Scientist: A loop glycine, with no side chain to shield its backbone, sits amid this site on a bacterial SET domain-containing protein.

The target sequence is: MNNGYELLDSKDKGQGIFATRQFHSGDIVMVGVIEKDNIEKNHSHASQMGEFRYALHGGEITKVNHSCSPNCGIKLNKAGAHDFIAMHTIEIGDEVTFDYAMRNYIIEHFPYDCRCGAKNCRGVIAGWKELPESFKLSYKGYVAPYLTEIDTKLKH

The starting nanobody, numbered sequentially rather than by an antibody scheme, is: QVQLQESGGGLVQAGGSLRLSCAASGTGFDIYLMGWYRQAPGKEREFVAAIFITGLEVYADSVKGRFTISRDNAKNTVYLQMNSLKPEDTAVYYCAVKARDRENRRRSDYWGQGTQVTVSS

Co-folded model of the target and the binder:
Amino acid sequence: MNNGYELLDSKDKGQGIFATRQFHSGDIVMVGVIEKDNIEKNHSHASQMGEFRYALHGGEITKVNHSCSPNCGIKLNKAGAHDFIAMHTIEIGDEVTFDYAMRNYIIEHFPYDCRCGAKNCRGVIAGWKELPESFKLSYKGYVAPYLTEIDTKLKH
Amino acid sequence: QVQLQESGGGLVQAGGSLRLSCAASGTGFDIYLMGWYRQAPGKEREFVAAIFITGLEVYADSVKGRFTISRDNAKNTVYLQMNSLKPEDTAVYYCAVKARDRENRRRSDYWGQGTQVTVSS
């Protein structure tokens, strides 16, 4: 049985992860594994895991691109890593994507504008703090838990 | 836009073979997946086989070992060699491609008009 996805790499488009089978809402699409924990936040490919904690995930999960209209969300697994979970049906050939704001509270200096191609594209890649409320509501249950905890603290 | 031209359908006896082809044309798109779906009367359209630009082949369980998909990247053409055909393979076969617009990166699915395959017992 294969993993249900494949890394496609194009020299003029960059790379992405694409589904090779159908996934249904709630399915685990990619299992997260932490390769190195407690790294500096400025580390290349660092994943935010908490307000002050960063880790490096291993494997092809690091190649999943951002979308403003993603098909995957984030759930913590037993190892404390982030799994990508299908938010709705993913068909063979669909690119596997998540919103980087689902994991990152602030993204200050992303090196390029967002070109994800979604009709609702925000034009920038930014974190949860600046994410419009309508996007936050649409992602309920599919984001790293500390993001909503921070929002709750700040309301008071 | 991507335009698709299908050929190769027809009537064949059980145990026989057919080869479907689908040529894709158009500019401004990168085609990364080409494949086939089928729909029998009264049934939902179902996946048959697909081939990624990387050469990775994907098959429905019902056709594994009997059908072979291939592509000619220079001609943007996908082929489905159907061997050991059964009456249950009778359906309209649709070519399907997934492409990404080079300028705005939007993904689009394109479908052929369908070609009838009829397998007599």
């Amino acid at each position: 049985m294969n993993n249900g996805y494949e890394l496609l790499d194009s020299k003029d488009k960059g790379q992405g992860i694409f589904a090779t089978r159908q996934f249904h809402s709630g399915d685990i699409v990619m299992v997260g594994v932490i390769e190195k924990d407690n790294i500096e936040k400025n580390h290349s490919h660092a994943s935010q895991m908490g307000e002050f904690r960063y880790a490096l995930h291993g494997g092809e999960i690091t190649k999943v691109n951002h979308s403003c209209s993603p098909n995957c969300g984030i759930k913590l697994n037993k190892a404390g890593a982030h799994d990508f979970i299908a938010m709705h049906t993913i068909e063979i050939g669909d690119e596997v994507t998540f919103d980087y704001a689902m994991r990152n509270y602030i993204i200050e200096h992303f090196p390029y504008d967002c070109r994800c191609g979604a009709k609702n594209c925000r034009g920038v890649i930014a974190g949860w703090k600046e994410l419009p409320e309508s996007f936050k509501l649409s992602y309920k249950g599919y984001v790293a838990p500390y993001l909503t905890e921070i929002d709750t603290k700040l309301k008071h | 836009q991507v335009q698709l031209q299908e050929s190769g359908g027809g009537l064949v006896q059980a145990g026989g073979s057919l080869r479907l082809s689908c040529a894709a044309s158009g500019t401004g798109f990168d085609i990364y997946l080409m494949g086939w779906y089928r729909q029998a009367p009264g049934k939902e359209r179902e996946f048959v086989a697909a081939i990624f630009i990387t050469g990775l082949e994907v098959y429905a369980d019902s056709v594994k070992g009997r059908f072979t998909i291939s592509r000619d990247n220079a001609k943007n053409t996908v082929y489905l060699q159907m061997n050991s055909l059964k009456p249950e393979d009778t359906a309209v076969y649709y070519c399907a491609v997934k492409a990404r617009d080079r300028e705005n990166r939007r993904r689009s699915d394109y479908w052929g008009q369908g070609t009838q395959v009829t397998v007599s017992s």

How do they meet?

Colleague: Every structure and outcome here comes from computation, not measurement. That glycine, target Gly93, accepts a backbone hydrogen bond from nanobody Tyr32 in CDR1. Nanobody Phe52 in CDR2 rests against target Leu8, Thr20 and Gly93, while CDR3 forms salt bridges with target Asp94 and Glu95.

Scientist: Taking that nanobody as the current lead, what about Leu33 to Val, Phe52 to Leu and Arg107 to Phe?

Colleague: Predicted binding is sharply reduced, with no reliable binding arrangement. Shrinking Leu33 and Phe52 may loosen contact with target Ile92 and Leu8, and phenylalanine cannot keep Arg107's salt bridge to target Glu95.

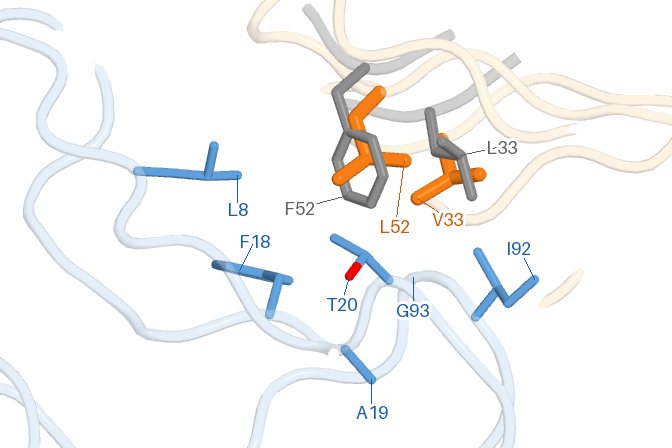
Phe52 to Leu and Leu33 to Val near target Leu8 and Ile92, with old side chains gray, new ones orange and target residues blue. Dashes in these pictures mark polar contacts in a single prediction; the text counts only contacts that most of the models share.

Scientist: And Thr54 to Arg with Leu56 to Ile, in CDR2?

Colleague: The calculation strongly disfavors them and cannot place the nanobody reliably. Thr54 touches target Leu8, and Leu56 touches target Glu6 and Thr20. Added bulk or altered branching may fit these strands poorly.

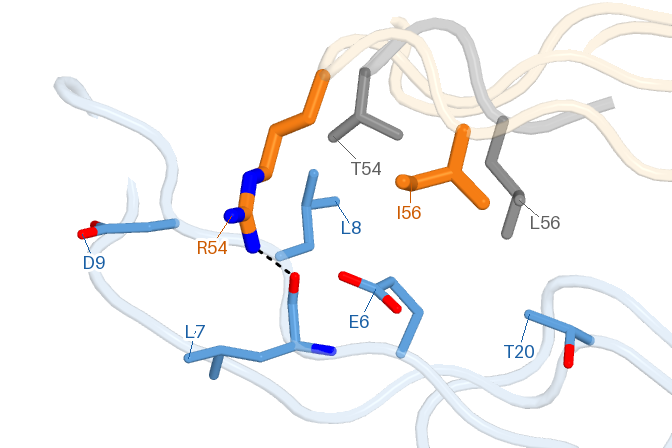
Thr54 to Arg and Leu56 to Ile near target Glu6, Leu8 and Thr20.

Scientist: Tyr32 to Trp, Val58 to His and Arg106 to Leu?

Colleague: Predicted binding falls steeply, leaving the pose uncertain. Tryptophan might not fit where Tyr32 meets target Phe18 and Gly93. However, Val58 also grazes target Thr20 and Ile92, and Arg106 touches target Gly117, so the cause is unresolved.

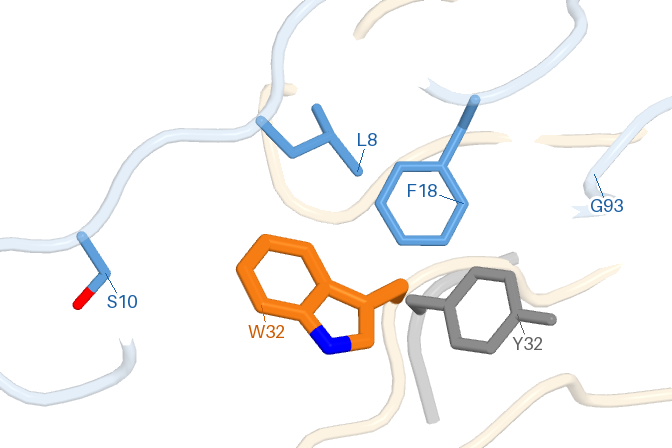
Tyr32 to Trp near target Phe18 and Gly93.

Scientist: Within CDR3, Arg100 to Met, Arg107 to Lys and Asp109 to Arg?

Colleague: Predicted binding is essentially unchanged, so the current lead stays. Met100 trades a salt bridge with target Glu95 for contact with target Lys13. Lys107 keeps its own bridge and reaches target Phe18. Arg109 only brushes the target, and Arg106 leaves target Gly117. Gains and losses may cancel.

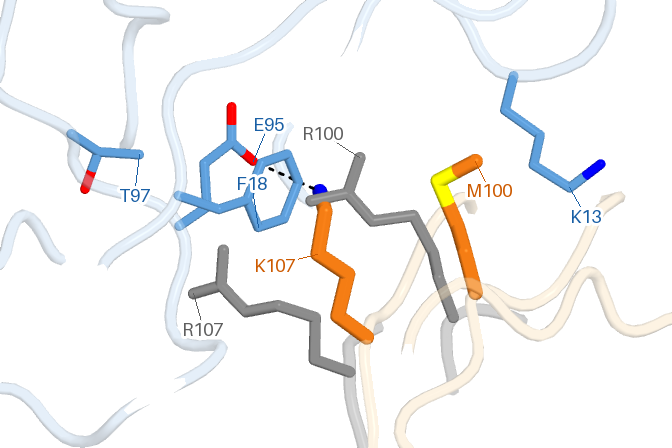
Arg107 to Lys and Arg100 to Met near target Lys13, Phe18 and Glu95.

Scientist: How does Tyr32 to Gln with Phe52 to Leu fare?

Colleague: This candidate is heavily disfavored by the calculation and has no dependable pose. Both aromatic rings around target Gly93 disappear, probably leaving less surface against target Phe18 and Leu8.

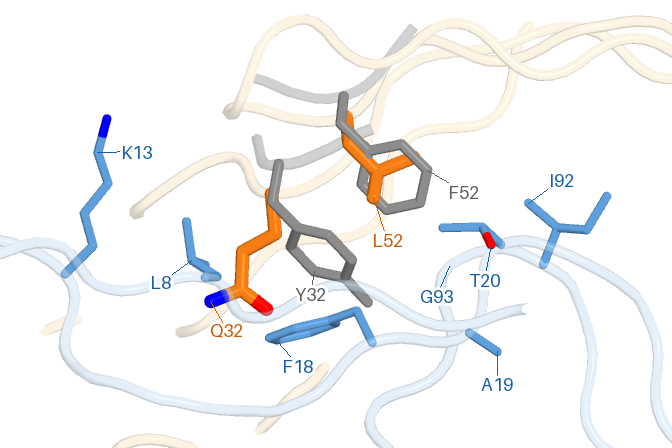
Phe52 to Leu and Tyr32 to Gln near target Leu8, Phe18 and Gly93.

Scientist: Thr54 to Met and Lys98 to Phe?

Colleague: Predicted binding is greatly reduced, and the placement is unclear. Phenylalanine cannot replace the salt bridge from CDR3's Lys98 to target Asp94, and methionine adds length beside target Leu8.

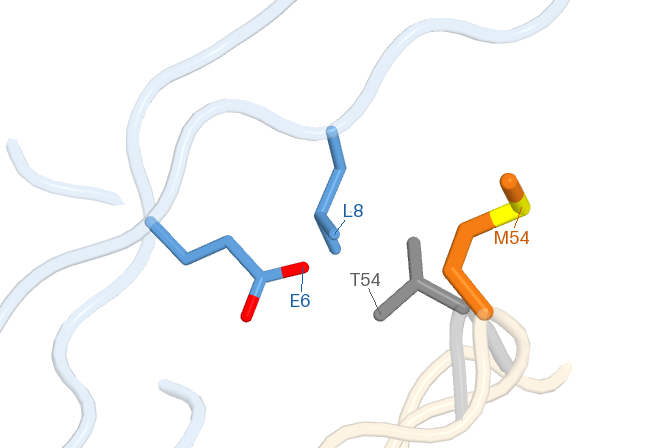
Thr54 to Met near target Glu6 and Leu8.

Scientist: Asp30 to Gln, in CDR1, with Arg107 to Leu?

Colleague: The calculation strongly disfavors this pair, finding no trustworthy pose. Both lose the charges behind their salt bridges, to target Lys13 and Glu95 respectively, which could weaken the attraction.

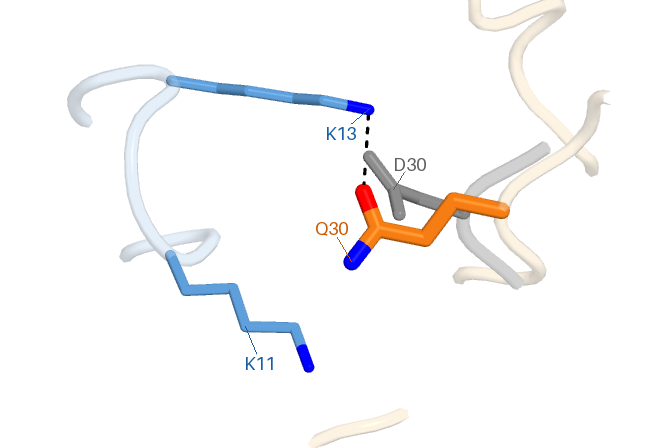
Asp30 to Gln near target Lys11 and Lys13.

Scientist: What about Gly28 to Ser, Arg100 to Tyr and Arg107 to Gln?

Colleague: Predicted binding is improved, and this candidate becomes the current lead. Both arginines give up their bridges to target Glu95, so those bridges appear dispensable. Tyr100 lies against target Asp12 and Lys13, Gln107 skims the surface, and Ser28 makes no steady contact. Elsewhere, nanobody Arg102 gains a salt bridge to target Asp12, and Asp30 hydrogen-bonds to target Ser10. A closer hold on this loop may explain the gain.

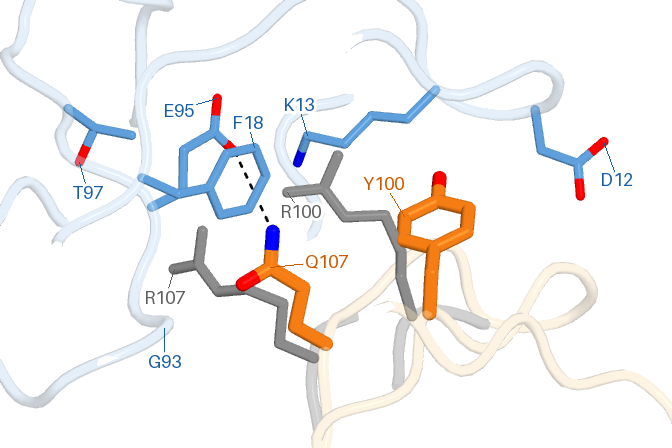
Arg107 to Gln and Arg100 to Tyr near target Asp12, Lys13 and Glu95.

Scientist: From there, Tyr32 to His, Leu33 to Ile and Lys98 to Pro?

Colleague: Predicted binding drops sharply, without a credible pose. All three original residues contact the target loop from Ile92 to Asp94. Histidine shortens the reach, isoleucine changes shape, and proline removes a charge; any could matter.

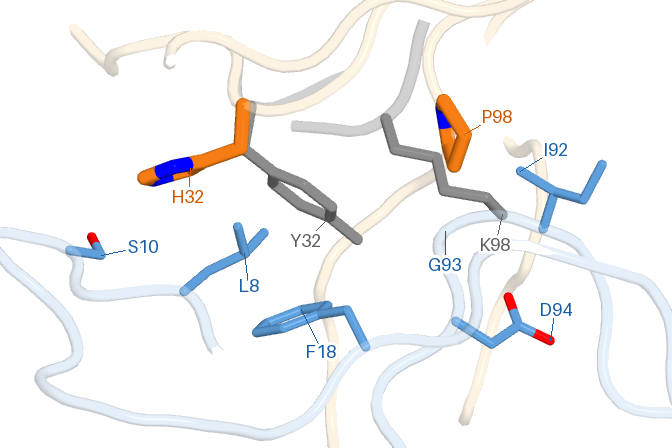
Tyr32 to His and Lys98 to Pro near target Phe18, Gly93 and Asp94.

Scientist: Tyr32 to Leu with Lys98 to His?

Colleague: These are strongly disfavored by the calculation, and the arrangement is uncertain. Leucine has no hydroxyl to offer target Gly93, and mostly neutral histidine is probably a poor partner for target Asp94.

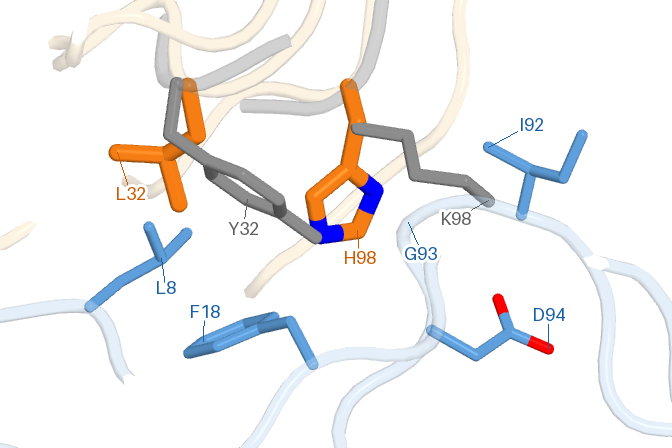
Lys98 to His and Tyr32 to Leu near target Phe18, Gly93 and Asp94.

Scientist: Thr54 to Tyr and Arg102 to Tyr?

Colleague: Predicted binding is much reduced. Tyr54 keeps contact with target Leu8 and adds a hydrogen bond to the backbone of target Asp9. But Tyr102 loses touch with target Asp12, as does Tyr100, and Asp30's bond to target Ser10 goes. Those losses seem to outweigh the new bond.

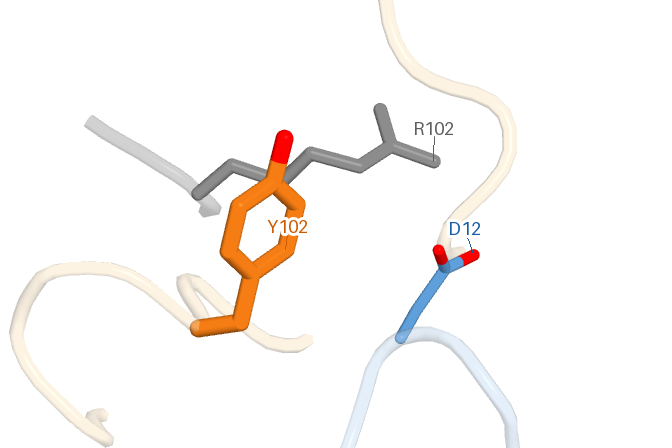
Arg102 to Tyr near target Asp12.

Scientist: Leu56 to Phe, Lys98 to Tyr and Tyr100 to Leu?

Colleague: The calculation heavily disfavors this candidate and cannot settle its position. It enlarges the side chain beside target Glu6, removes the charge facing target Asp94, and takes the ring away from target Asp12 and Lys13. Their effects cannot be separated.

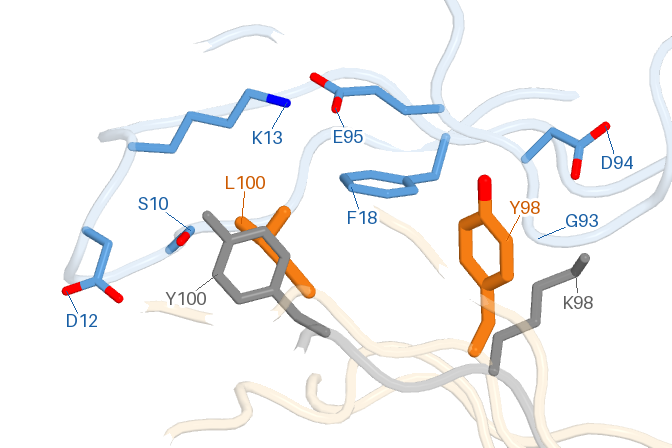
Lys98 to Tyr and Tyr100 to Leu near target Asp12, Lys13 and Asp94.

Scientist: And Thr54 to Tyr with Arg106 to Ser?

Colleague: Predicted binding falls a long way, with no convincing pose. Arg106 only grazes target Gly117 in the current lead, so suspicion rests more on the large ring beside target Leu8.

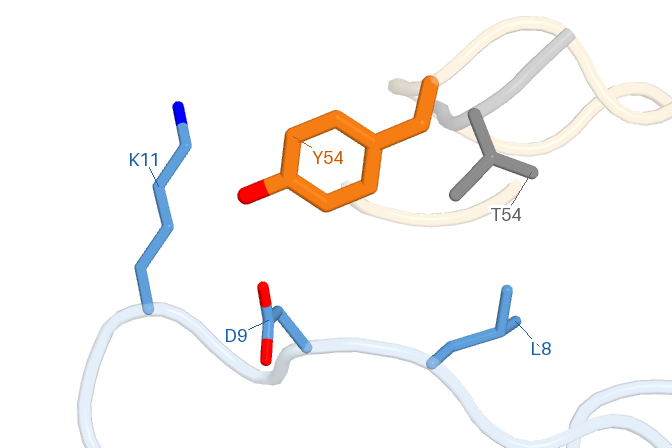
Thr54 to Tyr near target Leu8 and Asp9.

Scientist: Asp30 to Glu and Thr54 to Ser?

Colleague: Predicted binding is greatly improved, making this the current lead. Glu30 keeps the hydrogen bond to target Ser10 and adds others with target Lys11's backbone and Asp12. Its extra length may ease repulsion from Asp12, which lies close to the old aspartate. Ser54 swaps contact with target Leu8 for a hydrogen bond to target Glu6. Nanobody Tyr32 and Arg105 also settle against target Gly93 and Arg115, respectively. Neither substitution can take sole credit.

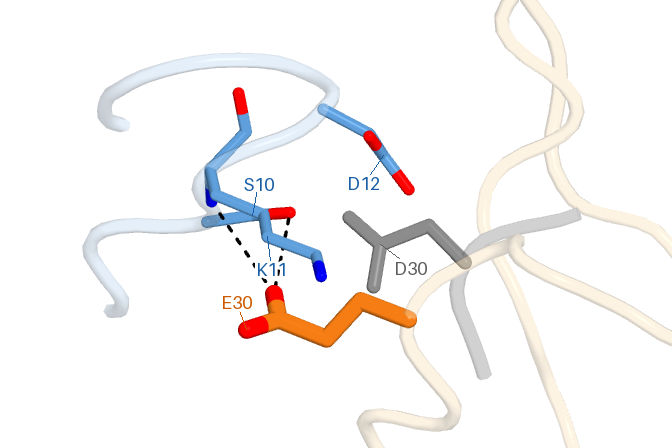
Asp30 to Glu near target Ser10, Lys11 and Asp12.

Scientist: Phe29 to Met, Ser54 to Tyr and Leu56 to Phe?

Colleague: This candidate is strongly disfavored by the calculation. Met29 and Phe56 roughly keep the old contacts, but Tyr54 hydrogen-bonds to target Asp9's backbone instead of Glu6, and Phe52 loses target Ile92. The added bulk may displace CDR2.

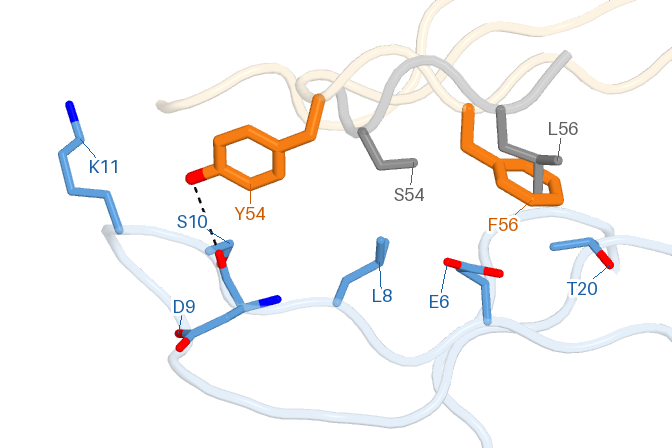
Leu56 to Phe and Ser54 to Tyr near target Glu6, Asp9 and Thr20.

Scientist: Glu30 to Asp with Arg102 to Pro?

Colleague: Predicted binding is markedly reduced. Asp30 still hydrogen-bonds to the loop but brings its charge close to target Asp12 again. Pro102 touches Asp12 without a salt bridge. Repulsion appears to replace attraction there.

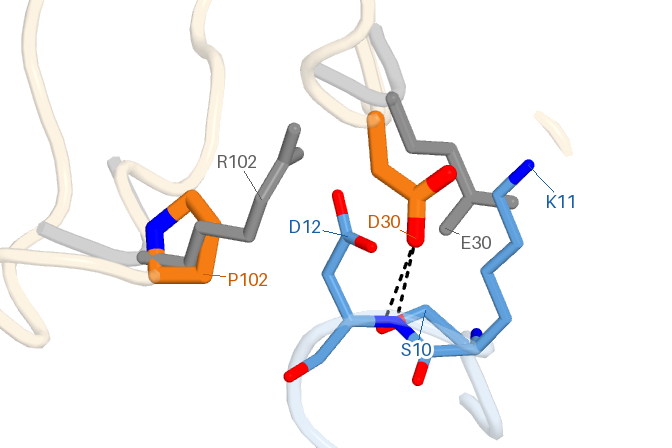
Glu30 to Asp and Arg102 to Pro near target Ser10, Lys11 and Asp12.

Scientist: Phe52 to Leu and Lys98 to Tyr?

Colleague: The calculation strongly disfavors them, yielding no reliable pose. Leucine probably cannot span target Leu8, Thr20, Ile92 and Gly93 as the ring does, and tyrosine lacks the charge for target Asp94.

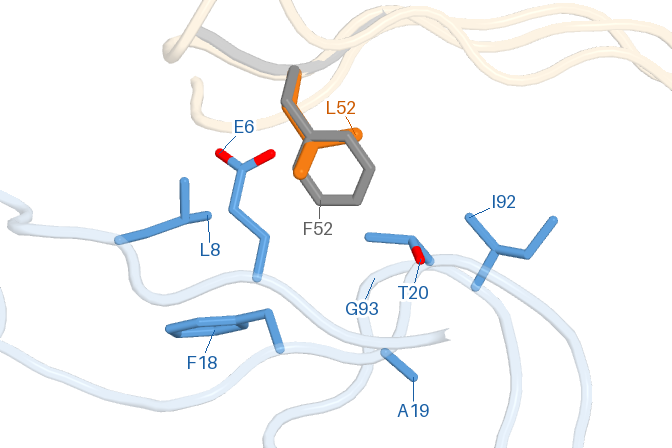
Phe52 to Leu near target Leu8, Thr20, Ile92 and Gly93.

Scientist: Which design comes out best overall?

Colleague: The one carrying Ser28, Glu30, Ser54, Tyr100 and Gln107. Its predicted binding is far better than the start's, and its interface is modelled with confidence.

Its sequence is: QVQLQESGGGLVQAGGSLRLSCAASGTSFEIYLMGWYRQAPGKEREFVAAIFISGLEVYADSVKGRFTISRDNAKNTVYLQMNSLKPEDTAVYYCAVKAYDRENRRQSDYWGQGTQVTVSS

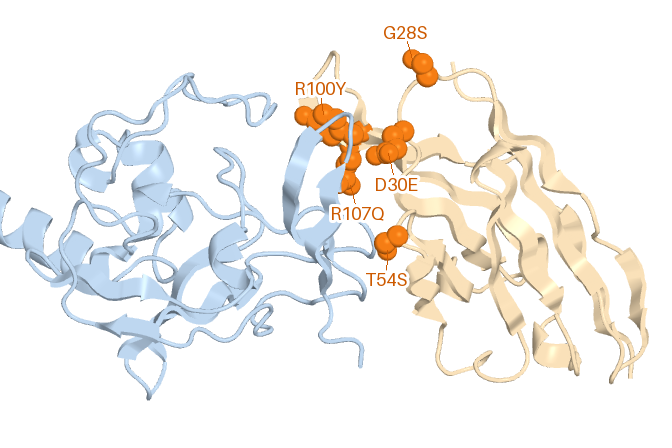
The final complex, with the target pale blue, the nanobody pale orange and side chains that differ from the start as orange spheres.

Scientist: So what does this target want from a binder?

Colleague: The predictions favor aromatic Tyr32 and Phe52 around target Gly93, hydrophobic Leu33 and framework Phe47 against target Ile92, and Leu56 beside target Glu6 and Thr20. Positively charged Lys98 and Arg102 pair with target Asp94 and Asp12. Glu30 and Tyr100 hold the target loop from Ser10 to Lys13, small polar Ser54 bonds to target Glu6, and neutral Gln107 hydrogen-bonds to target Asp94 and Glu95's backbone.

They disfavor bulk at nanobody position 54, replacing the rings at 32 or 52, and losing the charge at 98 or 102. Since substitutions always come in groups, these preferences for individual positions remain inferences.